The starting design is a 63-residue minibinder that lays two helices against a helical surface of a VRR-NUC domain-containing protein from Eubacteriales.

Target sequence: MLTIKESQEQAWLFQWAGYYEQRFPELRLLFHVPNGGRREKREAASLKRQGVKAGVPDLVLPSPHGGYCGLYIELKAGKNKTSKEQDEWIELLKEQGYFVTVCYGWREAADTIENYLMQPRTTILKNIS

Starting design: MFELTEEEINSILFVLNILEEYLEAVKDGNEKRAKKFYKDLVGFSIKYAKQIAKRYKEYKEEQ

Computed backbone of the complex, before any changes:
């Protein structure tokens, strides 16, 4: 069996999302927050000054469903544990009314997203100018 | 010479991953999960095969 990296799981999730966009148009809003990976110290410091923050979940779906404001997913490969910063972000986002969860592999994330989108839209005011 | 693109290679690897997950679900007796992976296996296989076959036909017509 192939050893599957987190970046590969991310890529496969977005292939899934592209295929299912016809069924779930909201998948156009799914995006990746690129907080991971190794960087040189100068680049990391510059991005931090620009507001990049450690521990923010990898995936955001800003489409309100099931009484939630949106969905955040921390995507993990294998048996990797969440960090202390990730756990703190998860709790803060839950307090704001987001559905937040940890998924292991693209399949679990795709199932989570599908189940989330099958819930009714949350009733909210729209920003219409 | 006809060559697969990086995106096409990644698509093939995706289908192989789905096949592996399907086979594991069958081995485990998890029929609900197996049906879900089988649906995706068929859908993605057909999609990518059609895309690659189309590009290959265009390549051969230009030869």
């Amino acid at each position: 069996m192939l050893t599957i990296k987190e970046s590969q799981e991310q890529a496969w999730l977005f292939q899934w999302a592209g295929y299912y966009e016809q069924r779930f148009p909201e998948l156009r809003l799914l995006f990746h927050v690129p907080n991971g990976g190794r960087r040189e110290k100068r680049e990391a410091a510059s991005l931090k000054r620009q507001g990049v923050k450690a521990g923010v979940p990898d995936l955001v779906l800003p489409s309100p469903h099931g009484g939630y404001c949106g969905l955040y997913i921390e995507l993990k490969a294998g048996k990797n544990k969440t960090s202390k910063e990730q756990d703190e972000w998860i709790e803060l986002l839950k307090e704001q009314g987001y559905f937040v969860t940890v998924c292991y592999g693209w399949r679990e994330a795709a199932d989570t997203i599908e189940n989330y989108l099958m819930q009714p839209r949350t009733t909210i005011l729209k920003n219409i100018s | 010479m006809f060559e697969l693109t990086e995106e096409e290679i990644n698509s093939i690897l995706f289908v192989l991953n789905i096949l592996e997950e399907y086979l594991e679900a069958v081995k485990d007796g998890n029929e609900k999960r197996a049906k879900k992976f089988y649906k995706d296996l068929v859908g993605f296989s057909i999609k990518y095969a059609k895309q690659i076959a189309k590009r290959y036909k265009e390549y051969k017509e230009e030869q």

From the binder's first helix, F14 rests among the target's W12, Q15, W16 and W106, flanked by binder residues S11, N17 and I18, while E21 pairs with the target's R107. From the second, F37 lies against that arginine, K36 pairs with the target's D111 and E114, and D40, F44 and K47 together cover the target's W16, Y19 and Y20. All structures and binding outcomes described here are computed rather than measured.

## L13→M

If the binder is altered by L13→M, it is predicted to bind about as strongly as before. The leucine, in the first helix, only grazes the target's W12, and methionine brushes Q8 and W12 just as lightly. The position appears peripheral, and the starting design is retained.

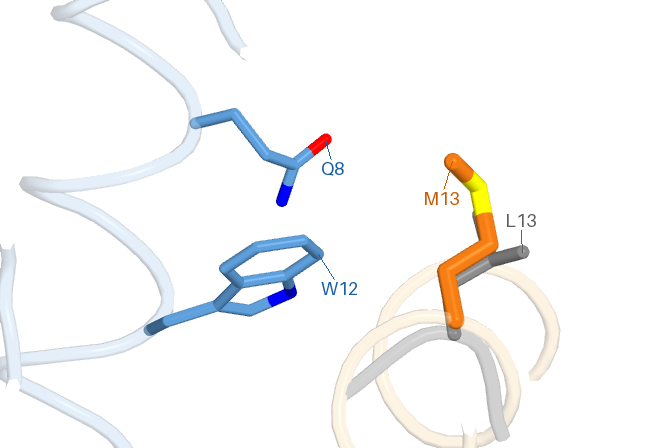
L13→M beside the target's Q8 and W12, with the old side chain gray, the new one orange and target residues blue. In every panel, a dashed line is a polar contact in that particular model; a bond that most other predictions lack is treated as absent in the text.

## G43→A

Following G43→A, the target is expected to be bound about as well as by the starting design. Alanine turns a glancing contact between the second helix and the target's Y19 into direct packing, but one methyl group seems to add little. Glycine stays.

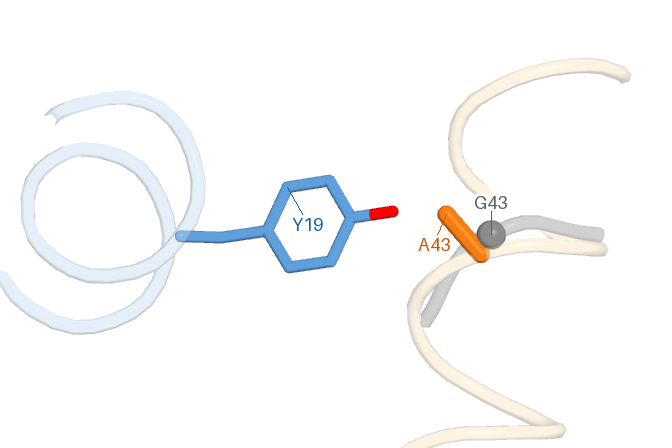
G43→A beside the target's Y19.

## E21→Q

What E21→Q produces is much tighter predicted binding. Glutamate forms a salt bridge with the target's R107, whereas glutamine hydrogen-bonds to that arginine and lies against both it and W106. A neutral amide is probably cheaper to bury beside an indole ring than a carboxylate. This candidate becomes the best design so far.

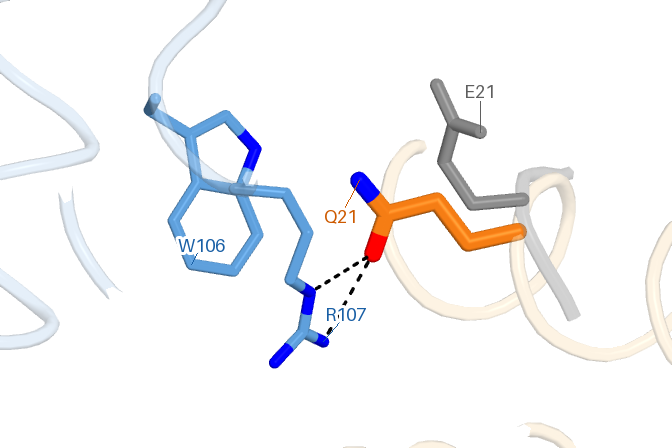
E21→Q with the target's W106 and R107.

## F44→Y

The prediction for F44→Y is far poorer binding than the best design so far. Phenylalanine nestles among the target's W16, Y19 and Y20, but the tyrosine candidate cannot be placed reliably. The added hydroxyl may lack room or a partner. The substitution is dropped.

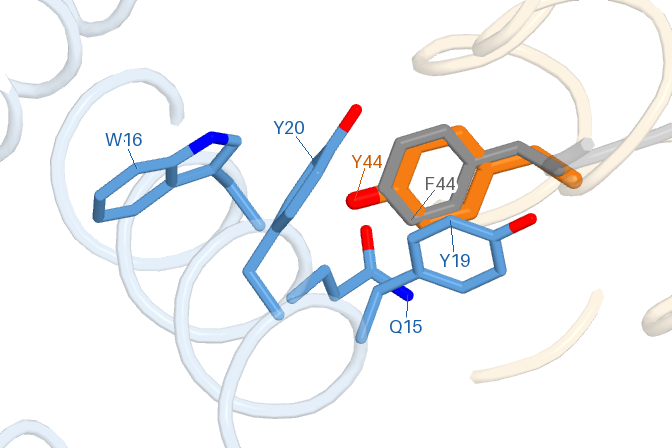
F44→Y with the target's Q15, W16, Y19 and Y20.

## G43→F

If the binder receives G43→F, it is predicted to bind far less strongly. The new ring meets the target's Y19, but the binder's F44 loses contact with W16 and Y20, and its K47 with Y19. Since alanine is tolerated here, the larger group probably crowds its neighbours away from the target. Glycine is kept.

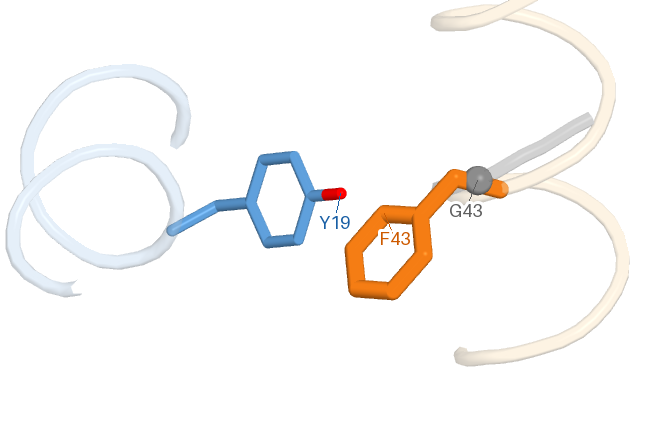
G43→F beside the target's Y19.

## I18→L

Following I18→L, the target is expected to be bound far more weakly than by the best design so far. Isoleucine sits against the target's W106, and no dependable arrangement emerges with leucine. As the two are isomers, the fit plausibly depends on where the side chain branches. Isoleucine remains.

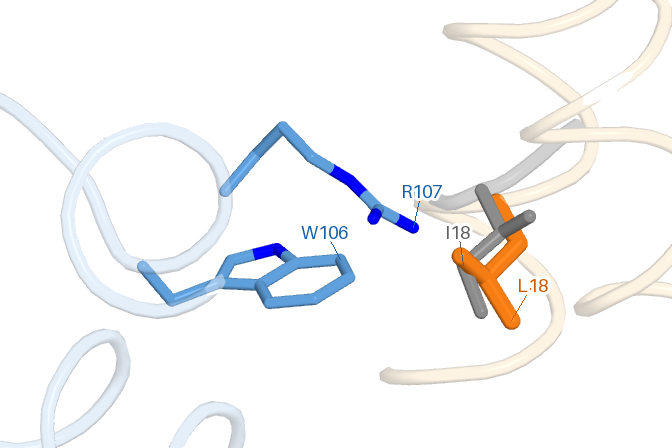
I18→L with the target's W106 and R107.

## F44→L

F44→L produces much weaker modelled binding. Leucine keeps the target's Y19 but misses W16 and Y20. Elsewhere, the binder's Q21 parts from R107 and its N10 loses a hydrogen bond to W12, although its F37 gains contact with W106. Removing the ring seems to shift the whole interface, and the candidate is set aside.

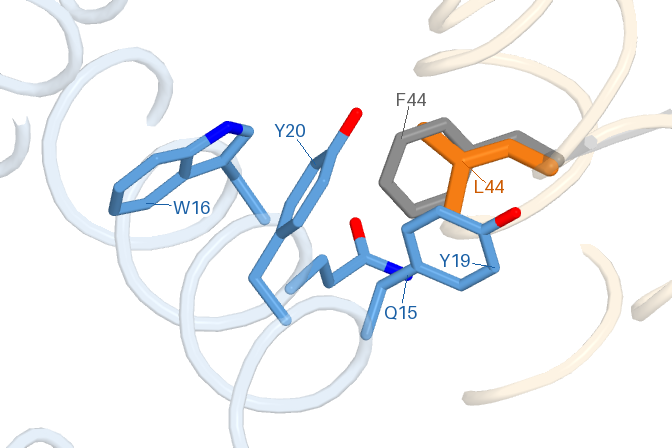
F44→L with the target's Q15, W16, Y19 and Y20.

## F44→M

The computed result of F44→M is poorer binding, though the loss is smaller than with leucine. Methionine likewise retains only the target's Y19. The binder's F37 again gains W106, while its N10 loses hydrogen bonds to the target's Q8, W12 and Q15. A flexible chain apparently cannot replace the broad face of phenylalanine, which is retained.

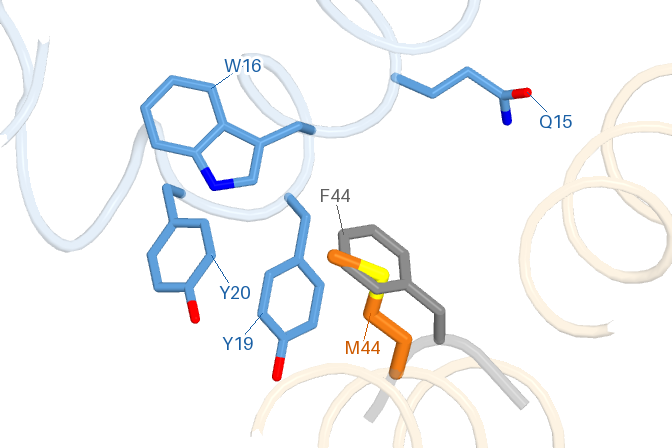
F44→M with the target's Q15, W16, Y19 and Y20.

## K36→Y

If K36→Y is introduced, the binder is predicted to hold the target less strongly. Lysine forms salt bridges with the target's D111 and E114, whereas tyrosine leans on R107 and D111 and hydrogen-bonds to the latter. These contacts seem not to repay the loss of positive charge beside an acidic patch, so lysine stays.

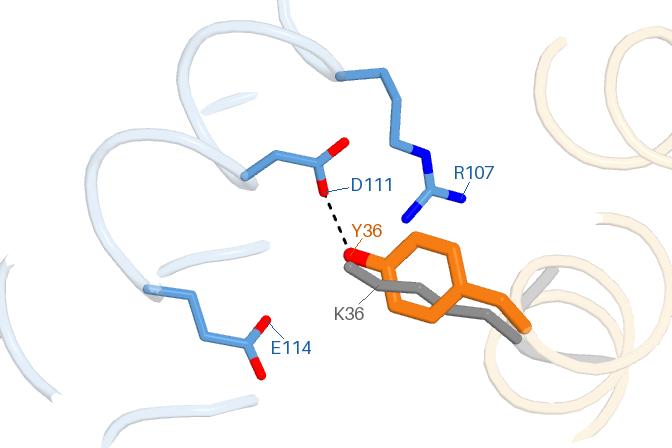
K36→Y with the target's R107, D111 and E114.

## F37→N

Following F37→N, predicted binding roughly matches the best design so far. A ring lying against the target's R107 gives way to an amide that hydrogen-bonds to it, apparently an even exchange. The substitution is not carried forward.

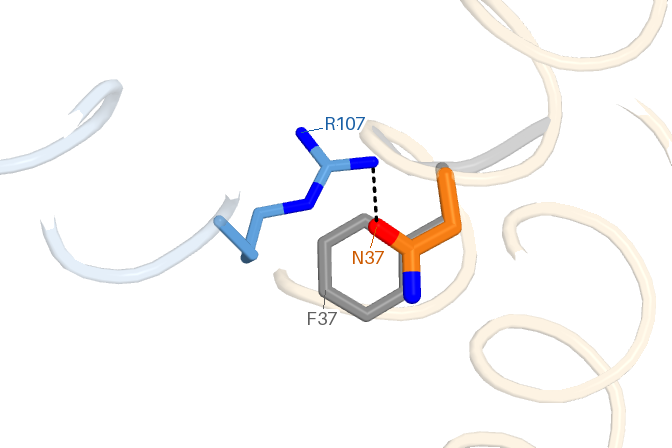
F37→N beside the target's R107.

## F37→Y

What F37→Y yields is tighter computed binding. Both rings rest on the target's R107, so the contacts do not explain the gain, although a hydroxyl may suit these charged surroundings. This candidate, which also carries E21→Q, becomes the best design so far.

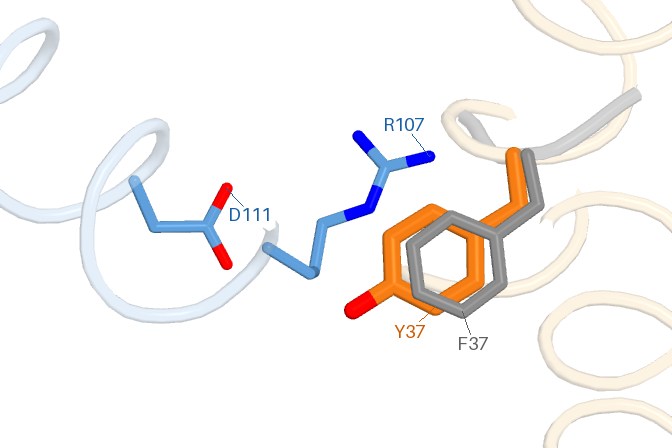
F37→Y with the target's R107 and D111.

## F44→S

For F44→S, the prediction is far poorer binding. Serine scarcely reaches the target's Y19 and gives up W16 and Y20. It is presumably too small and polar to cover this aromatic patch, and phenylalanine is kept.

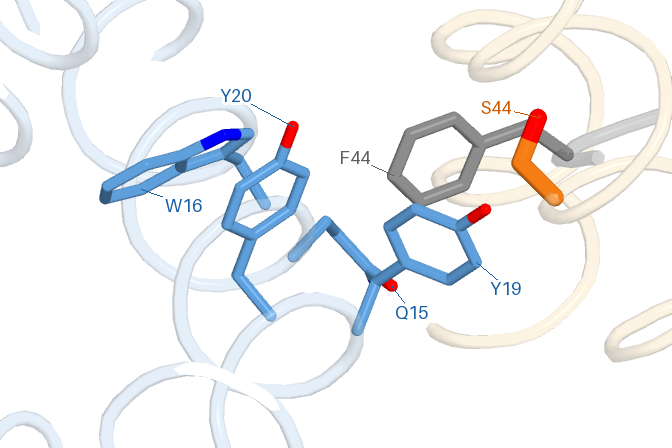
F44→S with the target's Q15, W16, Y19 and Y20.

## S11→T

If the binder is altered by S11→T, it is expected to bind less strongly. Both residues hydrogen-bond to the target's Q15, leaving the decline unexplained by contacts. Threonine's branched side chain may sit less comfortably in the first helix. Serine remains.

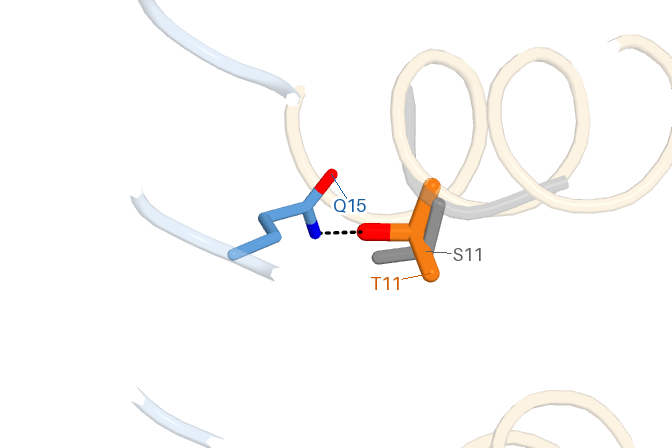
S11→T beside the target's Q15.

## F14→D

Following F14→D, modelled binding falls far below that of the best design so far. Phenylalanine fills the space among the target's W12, Q15, W16 and W106, while the aspartate candidate has no trustworthy placement. Burying a short, charged group among tryptophans is likely to be costly. The candidate is discarded.

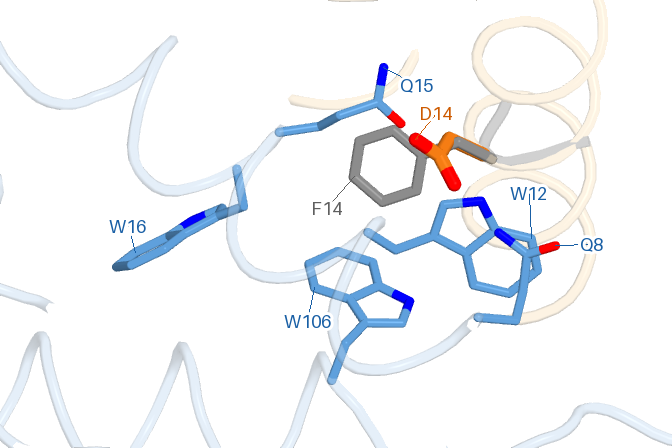
F14→D laid onto the earlier design's pose, with the target's Q8, W12, Q15, W16 and W106.

## F14→M

F14→M produces tighter predicted binding. Methionine preserves the contacts with the target's W12, Q15, W16 and W106, and the binder's Y37 gains a hydrogen bond to D111. A pliable nonpolar chain may fill this site while letting the second helix settle more favorably. The substitution joins the best design so far.

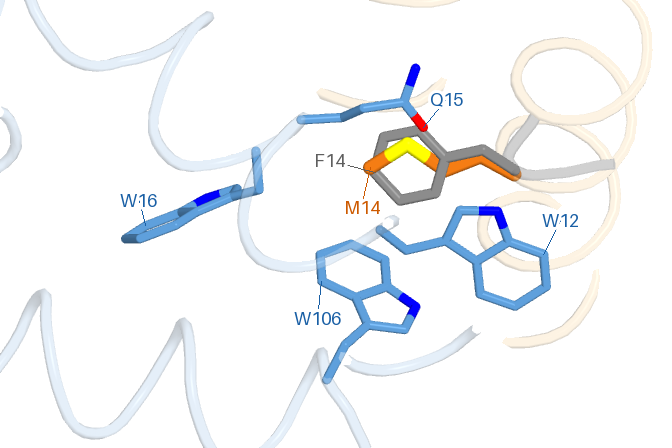
F14→M with the target's W12, Q15, W16 and W106.

## Y37→L

The computed outcome of Y37→L is poorer binding. Leucine still touches the target's R107 but cannot make tyrosine's hydrogen bond to D111. The binder's Q21 also loses its hydrogen bond to R107, although its N10 gains one to Q8. Given that asparagine matches phenylalanine, this position may benefit from either a ring or a polar group, and leucine offers neither. Tyrosine, which has both, stays.

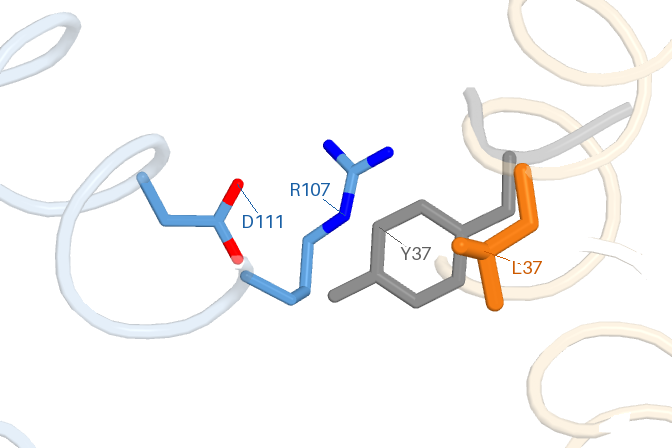
Y37→L with the target's R107 and D111.

## K36→E

If K36→E is introduced, the binder is predicted to bind less strongly. Salt bridges to the target's D111 and E114 give way to a close approach of negative charges, and the binder's Y37 loses its hydrogen bond to D111. The binder's R33 now pairs with D111, but apparently cannot offset the repulsion. Lysine is retained.

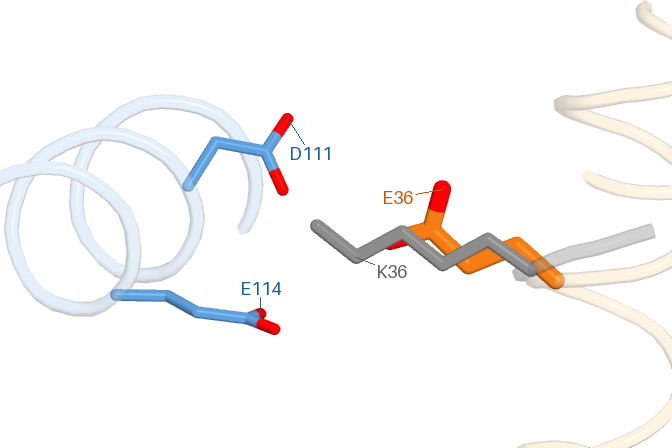
K36→E with the target's D111 and E114.

## The resulting design

The best design overall carries F14→M + E21→Q + F37→Y. It is predicted to bind far more strongly than the starting design, and its interface is modelled with confidence.

Final sequence: MFELTEEEINSILMVLNILEQYLEAVKDGNEKRAKKYYKDLVGFSIKYAKQIAKRYKEYKEEQ

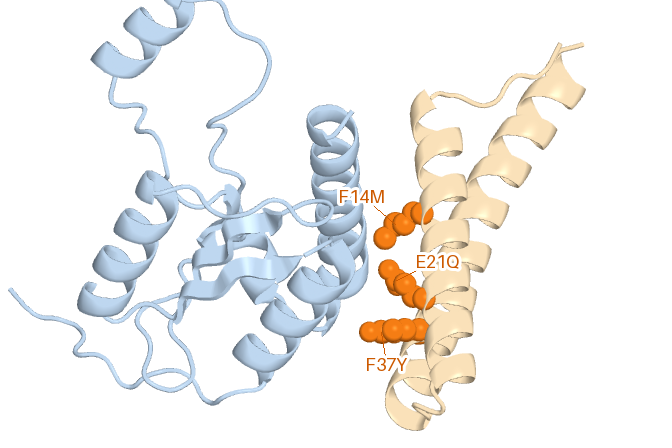
The whole final complex, with the target pale blue, the binder pale orange and the side chains that differ from the start as orange spheres.

The predictions favor a binder that covers the target's aromatic residues with closely fitted nonpolar side chains. At binder position 14, among the target's tryptophans, methionine is preferred to phenylalanine, and aspartate is strongly disfavored. Position 18 calls for isoleucine rather than leucine against the target's W106. Position 44 calls for phenylalanine against W16 and Y19, with tyrosine, leucine, methionine and serine all falling short, and neighbouring position 43 is best kept small.

Around this core, the predictions favor neutral glutamine over glutamate at binder position 21, beside the target's R107, and tyrosine at 37, where it can rest on R107 and hydrogen-bond to D111. They also favor serine over threonine at 11, facing the target's Q15, and lysine at 36, facing D111 and E114, where removing or reversing the positive charge weakens computed binding.